Scientist: The target is a transcription factor domain-containing protein from Penicillium digitatum, possibly a single domain of it.

Target sequence: MIVSIVSAMMRYCVMAQLHLAESEPQVPNPTFSLEIQTRRRVFWSAYALDRFISWIYHIPNNIIDEHISVEVIHFSITQH

Starting minibinder: PSRLEKQLRTLLILANIFMAAGGGKPSKKTKNQLKNIVDNIFDGMPSDAIKTAKKMKNSGKFSKDIEDMIDEVISLLKMLQ

This is the structural model for those sequences.
Amino acid sequence: MIVSIVSAMMRYCVMAQLHLAESEPQVPNPTFSLEIQTRRRVFWSAYALDRFISWIYHIPNNIIDEHISVEVIHFSITQH
Amino acid sequence: PSRLEKQLRTLLILANIFMAAGGGKPSKKTKNQLKNIVDNIFDGMPSDAIKTAKKMKNSGKFSKDIEDMIDEVISLLKMLQ
Repeated sequence: MIVSIVSAMMRYCVMAQLHLAESEPQVPNPTFSLEIQTRRRVFWSAYALDRFISWIYHIPNNIIDEHISVEVIHFSITQH
Repeated sequence: PSRLEKQLRTLLILANIFMAAGGGKPSKKTKNQLKNIVDNIFDGMPSDAIKTAKKMKNSGKFSKDIEDMIDEVISLLKMLQ
């Protein structure tokens, strides 16, 4: 069950193109865009779960790094 | 939050412990402990998951930051009981 849930989460991210930098809305300041930072956080959370579950159960990852172009989460003290 | 939401929050913290421990390559013992916690969460046995999480914390092998994450896992697991 958990393997299926994590795989579906990654599938949904890919269908919504959250793994692709070119899919992001063009905004003047992405660092302060709630939409952009939420998109990135959703994808990288799914990525962390995918890598962890794949490691635990000795199964292939649902996405390869070569297909990922979205920027990592940018942490700013002023954003917390 | 729903039972599923608590389970997924716990899983994400465990994933972060995995990434932090051993530079993303934790020992076989740590892997088995993490797997035990995950299995017990989704098999409806949070008490057994808590026992393993406490054993991990009390091993003394992890940094304070990782021990704080284990404490957060234990707190969430107690809510699942």

Every structure and binding outcome here is computed, not measured. What do the binder replacements leucine 8 to phenylalanine and leucine 11 to valine do to predicted affinity?

Colleague: They raise it. In the binder's first helix, Leu8 only grazes target Ile5, whereas Phe8 packs against target Ile2, Met9 and Leu49. The shorter Val11 gives up Leu11's contact with target Ile2 and just brushes Leu49, Phe52 and Ile53. Binder Met19 and Val38 also gain contacts with target Ala48 and Ile56, respectively. Neither replacement can be credited alone, and both enter the baseline.

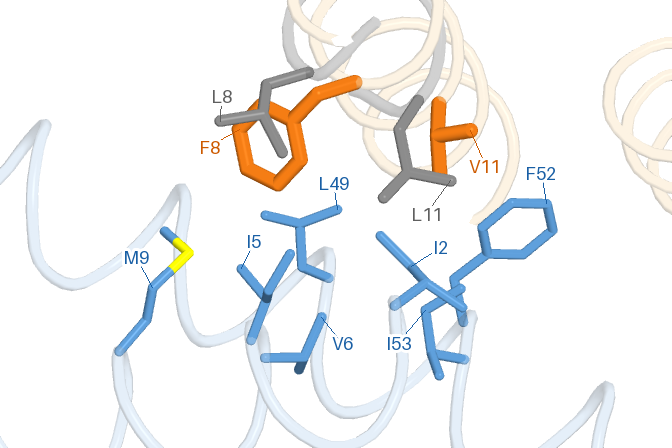
Leucine 8 to phenylalanine and leucine 11 to valine near target Ile2, Met9, Leu49 and Phe52, with old side chains gray, new ones orange and target residues blue. The close-ups each come from a single predicted structure, whose polar contacts are dashed; the description keeps to bonds found in a majority of the models.

Scientist: True or false: lysine 35 to glycine with isoleucine 66 to leucine weakens predicted binding.

Colleague: True. Lys35, in the binder's second helix, rests on target Trp55 and Ile56, while glycine hardly reaches Ile56. Position 66 has no steady target contact either way, so I suspect the loss of lysine's long carbon chain, and perhaps glycine's tendency to loosen helices.

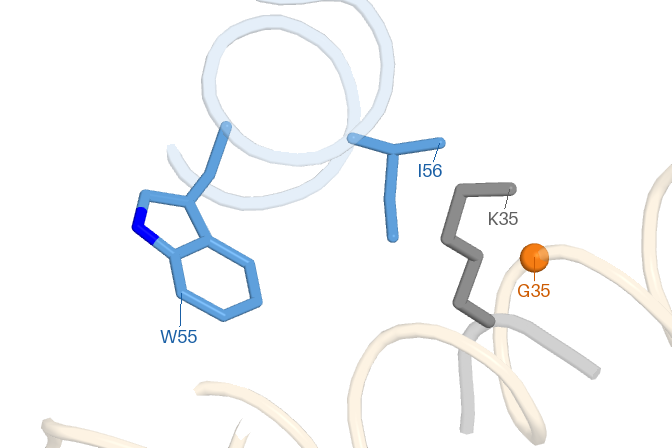
Lysine 35 to glycine beside target Trp55 and Ile56.

Scientist: With valine 11 to tyrosine and alanine 15 to leucine, is modelled binding tighter or looser than the baseline's?

Colleague: Far looser, with no reliable pose. Binder Ala15 nestles against target Ala48, Leu49 and Phe52, a helical turn from Val11. Enlarging both may hold the helix away from the target.

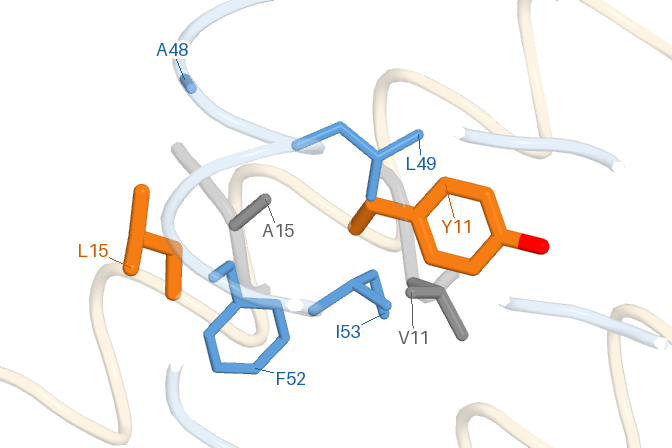
Valine 11 to tyrosine and alanine 15 to leucine near target Ala48, Leu49, Phe52 and Ile53.

Scientist: Could phenylalanine 18 to leucine with isoleucine 66 to valine weaken the interaction?

Colleague: Yes, it is predicted to weaken greatly, and the binder's placement becomes uncertain. Binder Phe18 lies against target Phe52 and Trp55, and leucine probably cannot match its broad aromatic face. Binder Ile66 makes no steady target contact, so it seems the lesser suspect.

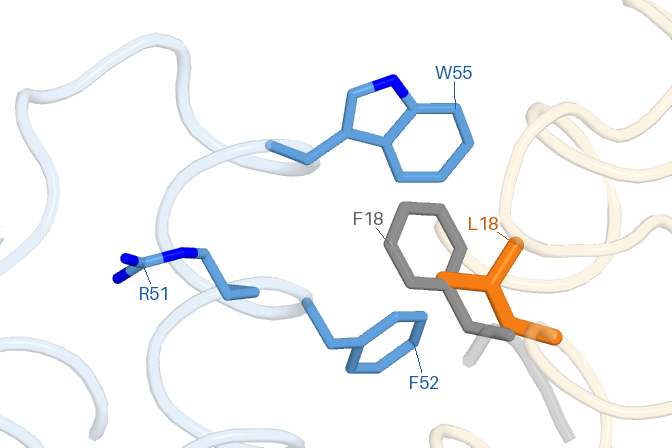
Phenylalanine 18 to leucine beside target Arg51, Phe52 and Trp55.

Scientist: Does alanine 15 to phenylalanine with methionine 69 to serine leave affinity intact?

Colleague: No, predicted affinity drops sharply, and no convincing complex forms. A ring probably cannot fit where binder Ala15 meets target Ala48, Leu49 and Phe52. Met69, in the binder's fourth helix, only skims target Ile77, though a small polar serine could also disturb the binder's own packing.

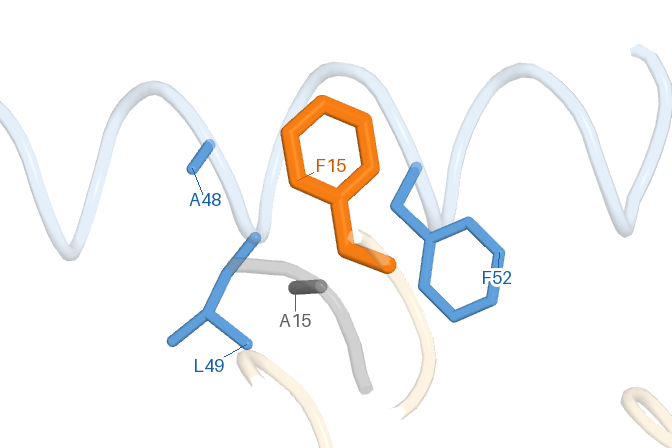
Alanine 15 to phenylalanine against target Ala48, Leu49 and Phe52.

Scientist: Suppose we introduce leucine 12 to phenylalanine and asparagine 16 to histidine. What happens to binding?

Colleague: It is expected to weaken severely, and the modelled pose is unreliable. Binder Leu12 packs against target Ser45 and Leu49, while binder Asn16 lightly touches target Ala48. Rigid rings may crowd this stretch of target helix.

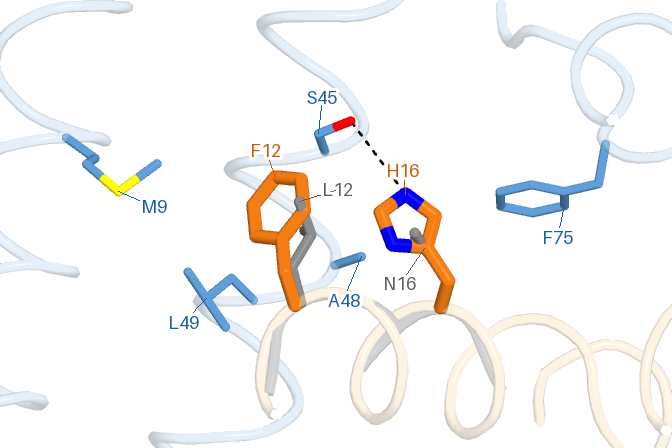
Leucine 12 to phenylalanine and asparagine 16 to histidine near target Ser45, Ala48 and Leu49.

Scientist: What does phenylalanine 8 to methionine with lysine 35 to glycine do to affinity?

Colleague: It reduces predicted affinity. Binder Met8 keeps target Ile2 and trades Met9 and Leu49 for Ile5. Binder Gly35 again loses target Trp55 and most of its hold on Ile56. Both mutants with this glycine fall back, so methionine need not be responsible.

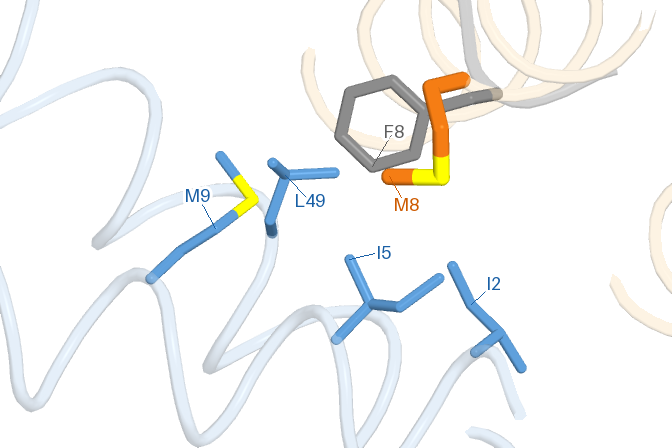
Phenylalanine 8 to methionine among target Ile2, Ile5, Met9 and Leu49.

Scientist: True or false: alanine 15 to valine with lysine 35 to tyrosine makes a weaker binder.

Colleague: True, much weaker in the prediction, which cannot place it with confidence. Even valine may be too wide for binder Ala15's niche, and its branching suits helices less well. Tyrosine could also upset binder Lys35's fit against target Trp55 and Ile56.

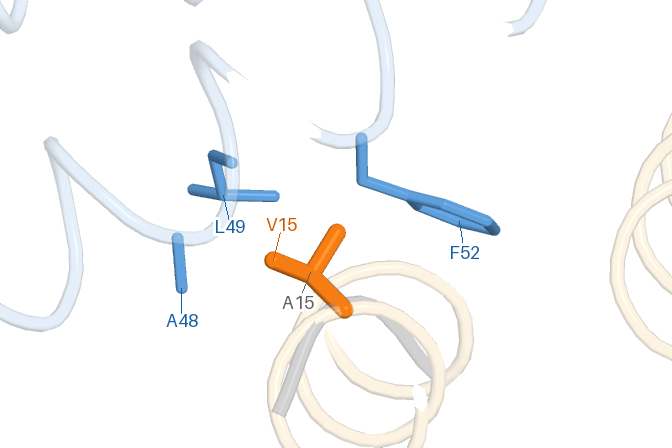
Alanine 15 to valine, laid onto the baseline's pose, near target Ala48, Leu49 and Phe52.

Scientist: Does the mutant with phenylalanine 8 to leucine and alanine 15 to glutamine bind more tightly or more loosely?

Colleague: Much more loosely, as modelled, and the pose shifts. Binder Leu8 only grazes target Ile2 and Ile5, while binder Gln15 keeps target Ala48 and Phe52 but loses Leu49. Binder Leu12 leaves target Ser45, and binder Met19 leaves target Tyr47 and Ala48. New contacts from binder Pro26 and Lys31 around target Trp55 do not compensate. The long, polar glutamine plausibly levers the helix out of place.

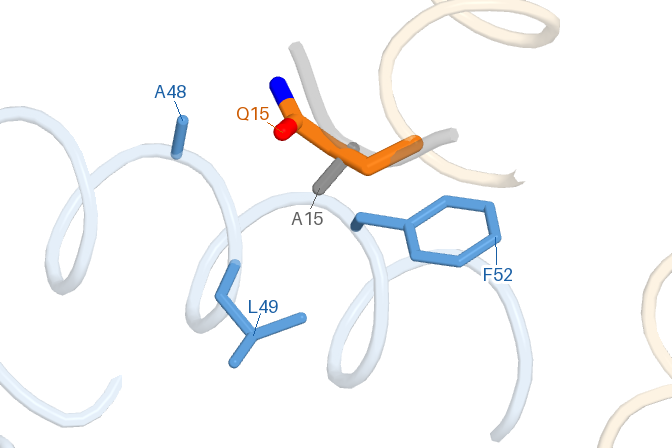
Alanine 15 to glutamine beside target Ala48, Leu49 and Phe52.

Scientist: Could phenylalanine 8 to tryptophan with lysine 35 to methionine weaken the interaction?

Colleague: Yes, the prediction is far weaker, with no trustworthy pose. Tryptophan may be too bulky where binder Phe8 meets target Ile2, Met9 and Leu49. Methionine keeps a long side chain at binder position 35 but removes the charge, and the two effects cannot be separated.

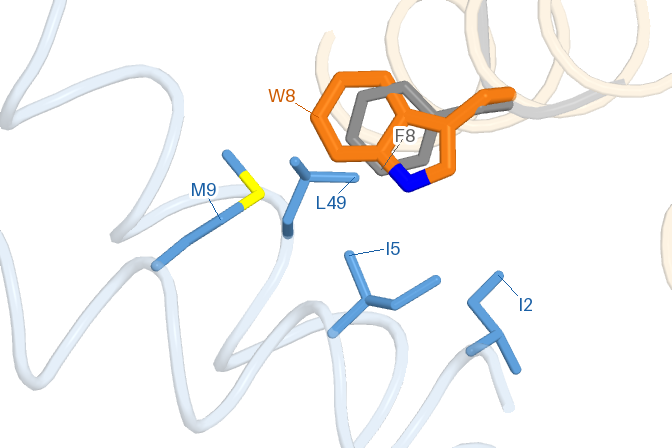
Phenylalanine 8 to tryptophan near target Ile2, Ile5, Met9 and Leu49.

Scientist: Does proline 26 to leucine with isoleucine 66 to phenylalanine leave affinity intact?

Colleague: Predicted affinity actually rises greatly. In the baseline, the binder's loop residue Pro26 has no steady target contact, but Leu26 packs against target Trp55. Binder Lys31 also gains hydrogen bonds to the target's Trp55 backbone and His58, and packs against Ile56. Leucine on the indole ring is an appealing explanation, although Phe66, with no steady target contact, might help through the binder's fold. Both join the baseline.

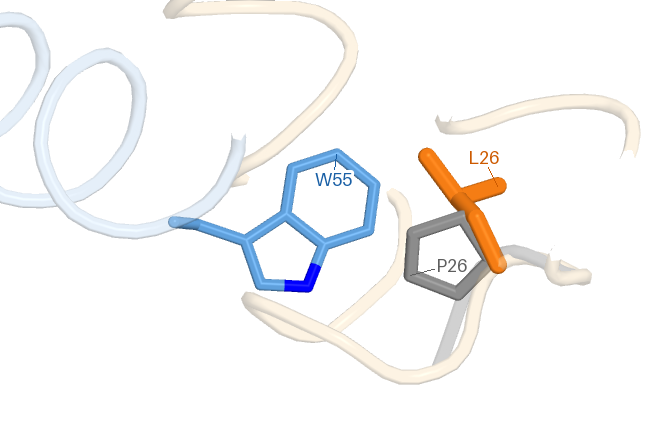
Proline 26 to leucine beside target Trp55, with the old binder laid onto the new pose.

Scientist: Suppose we introduce phenylalanine 18 to leucine and leucine 34 to phenylalanine. What happens?

Colleague: Binding is expected to fall steeply, and no dependable pose emerges. Binder Phe18 covers target Arg51, Phe52 and Trp55, and binder Leu34 shares the latter two. A ring at 34 apparently cannot stand in for the ring at 18.

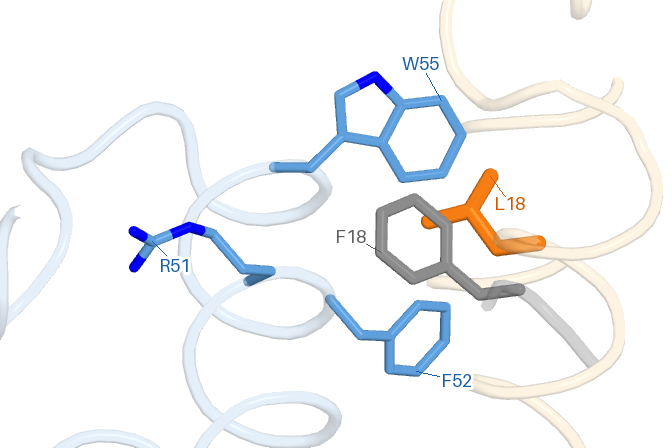
Phenylalanine 18 to leucine against target Arg51, Phe52 and Trp55.

Scientist: What does valine 11 to leucine with serine 75 to asparagine do to affinity?

Colleague: It leaves predicted affinity about the same. Binder Val11 packs against target Phe52, and leucine adds Ile2, Leu49 and Ile53. However, binder Val38 loses target Ile56 and binder Phe42 loses target Met1, so gains and losses may cancel. Binder position 75 has no steady target contact. The baseline keeps Val11 and Ser75.

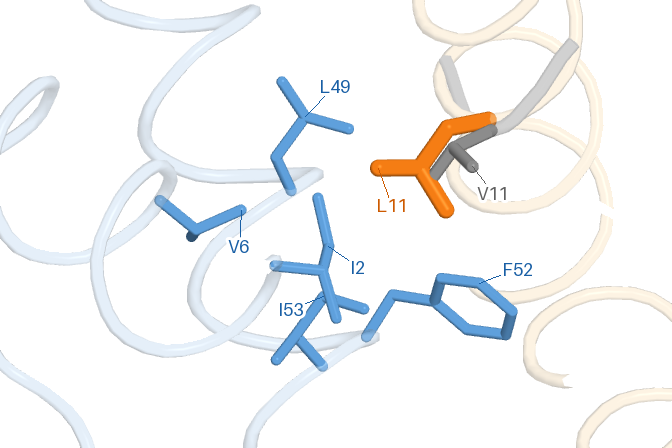
Valine 11 to leucine among target Ile2, Leu49, Phe52 and Ile53.

Scientist: True or false: phenylalanine 8 to leucine with methionine 45 to lysine makes a weaker binder.

Colleague: False, it is predicted to be stronger, and both replacements are carried forward. The contacts do not explain why. Binder Phe8 packs against target Met9, Leu8 merely brushes target Ile2 and Ile5, and the binder's loop position 45 has no steady target contact before or after. The result does suggest that Gln15 was the main trouble in the earlier Leu8 mutant.

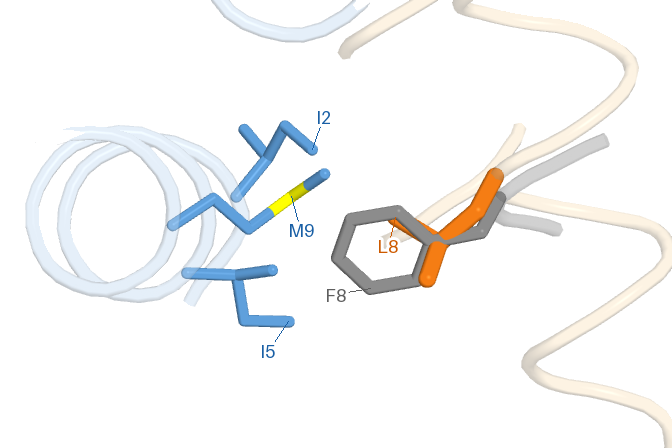
Phenylalanine 8 to leucine near target Ile2, Ile5 and Met9.

Scientist: With asparagine 16 to lysine and phenylalanine 18 to glutamate, is binding tighter or looser?

Colleague: Far looser in the model, which finds no settled pose. Binder Asn16 hardly touches target Ala48, so the likelier cause is losing binder Phe18. Glutamate brings a charge to the hydrophobic faces of target Phe52 and Trp55, and nearby Arg51 apparently offers no rescue.

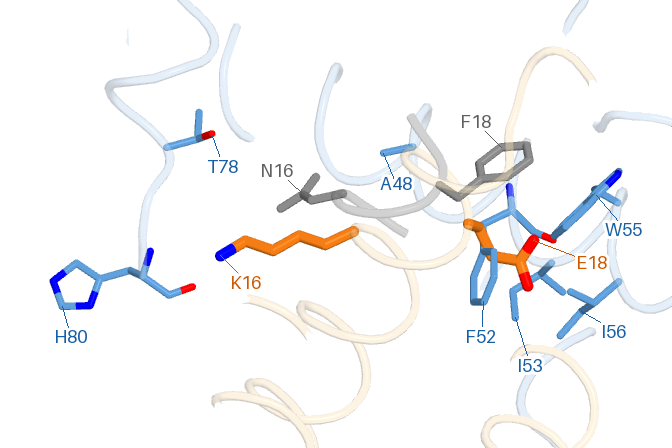
Asparagine 16 to lysine and phenylalanine 18 to glutamate, laid onto the baseline's pose, near target Ala48, Phe52 and Trp55.

Scientist: Could leucine 4 to methionine with leucine 26 to lysine weaken the interaction?

Colleague: Yes, it is predicted to, though the contacts alone do not show why. Binder Met4 packs against target Met1 and Ile5, where leucine only skimmed Ile5, and binder Lys26 still meets target Trp55. Perhaps a flexible, charged side chain covers that ring less well than leucine.

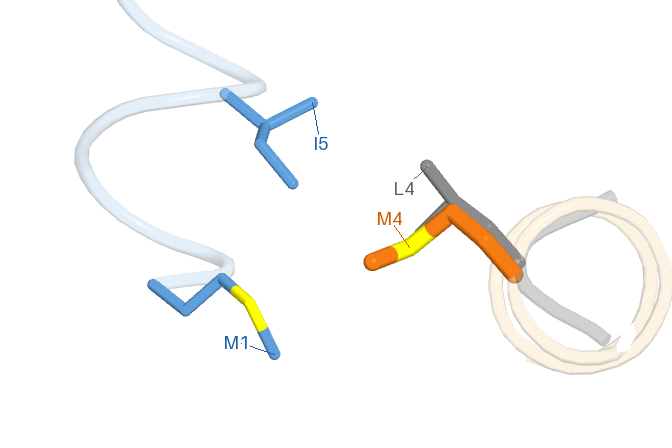
Leucine 4 to methionine beside target Met1 and Ile5.

Scientist: Does leucine 12 to isoleucine with aspartate 39 to glutamate leave affinity intact?

Colleague: No, computed affinity drops. Binder Ile12 keeps target Leu49 but loses Ser45. In the binder's second helix, Asp39's hydrogen bond to target Tyr57 gives way to a glancing touch from glutamate, and Val38 loses target Ile56 and Tyr57. Both replacements conserve chemistry, so branching or length probably matters.

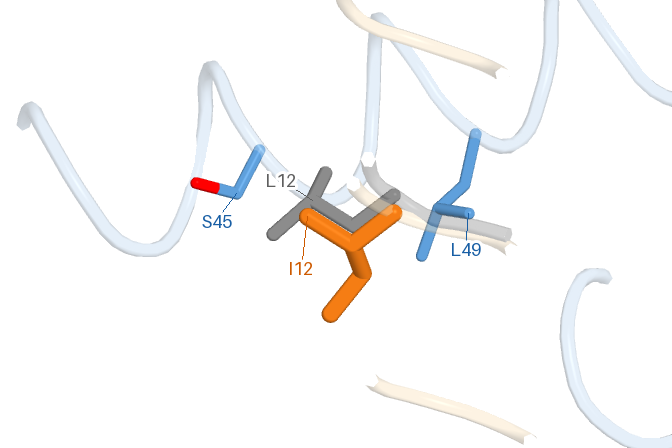
Leucine 12 to isoleucine beside target Ser45 and Leu49.

Scientist: Suppose we introduce leucine 34 to phenylalanine and phenylalanine 42 to isoleucine. What happens?

Colleague: Predicted binding weakens greatly. Binder Phe34 meets target Phe52 and Trp55 just as leucine does. Binder Ile42 keeps target Ile2 but loses Met1, while binder Leu8 gains packing against target Ile5. These modest changes hardly explain so large a drop, though both Phe34 mutants fare badly, which may reflect crowding.

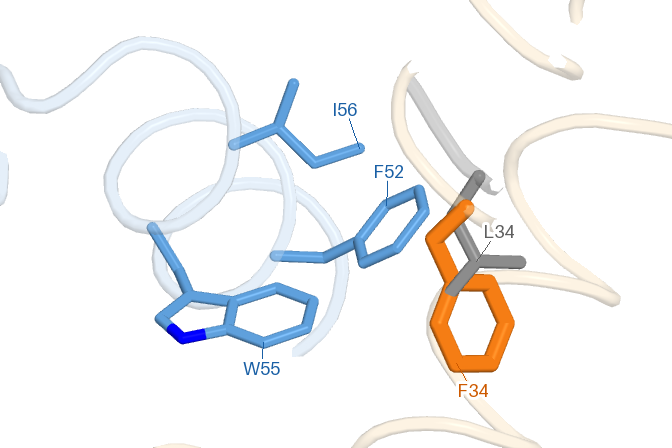
Leucine 34 to phenylalanine near target Phe52, Trp55 and Ile56.

Scientist: Which design is best overall?

Colleague: The baseline carrying leucine 11 to valine, proline 26 to leucine, methionine 45 to lysine and isoleucine 66 to phenylalanine, with position 8 back to leucine. It is predicted to bind far better than the starting design, and its interface is modelled with confidence.

Final sequence: PSRLEKQLRTVLILANIFMAAGGGKLSKKTKNQLKNIVDNIFDGKPSDAIKTAKKMKNSGKFSKDFEDMIDEVISLLKMLQ

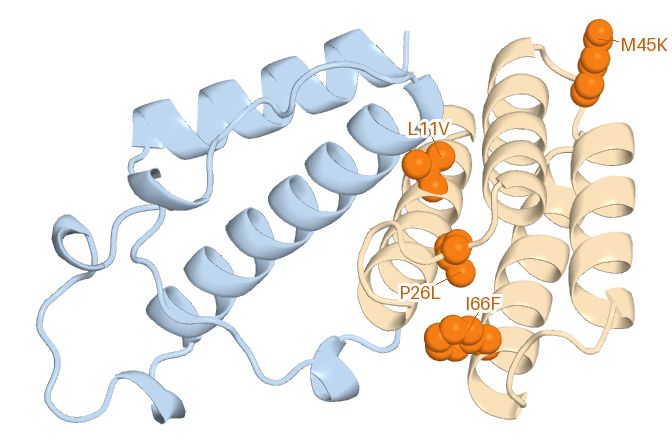
The final complex, with the target pale blue, the binder pale orange and side chains that differ from the start as orange spheres.

Scientist: So what does this target want from a binder?

Colleague: The predictions favor a close hydrophobic fit around target Leu49, Phe52 and Trp55. On the binder's first helix, that means valine or leucine at 11, leucines at 12 and 14, a tiny alanine at 15 and an aromatic ring at 18, with Met19 against target Tyr47 and Ala48. In the loop, they favor leucine at 26 against target Trp55.

On the binder's second helix, Leu34 and Val38 cover target Phe52, Lys35 lies along target Ile56 and Tyr57, and Phe42 meets target Met1 and Ile2. Binder Lys31 and Asp39 supply hydrogen bonds to the target's Trp55 backbone and Tyr57, respectively.

Since the replacements come in pairs, individual blame remains an inference. Still, the predictions argue against anything larger than alanine at binder position 15, removing the ring at 18, glycine at 35, and bulky rings at 11, 12 or 34.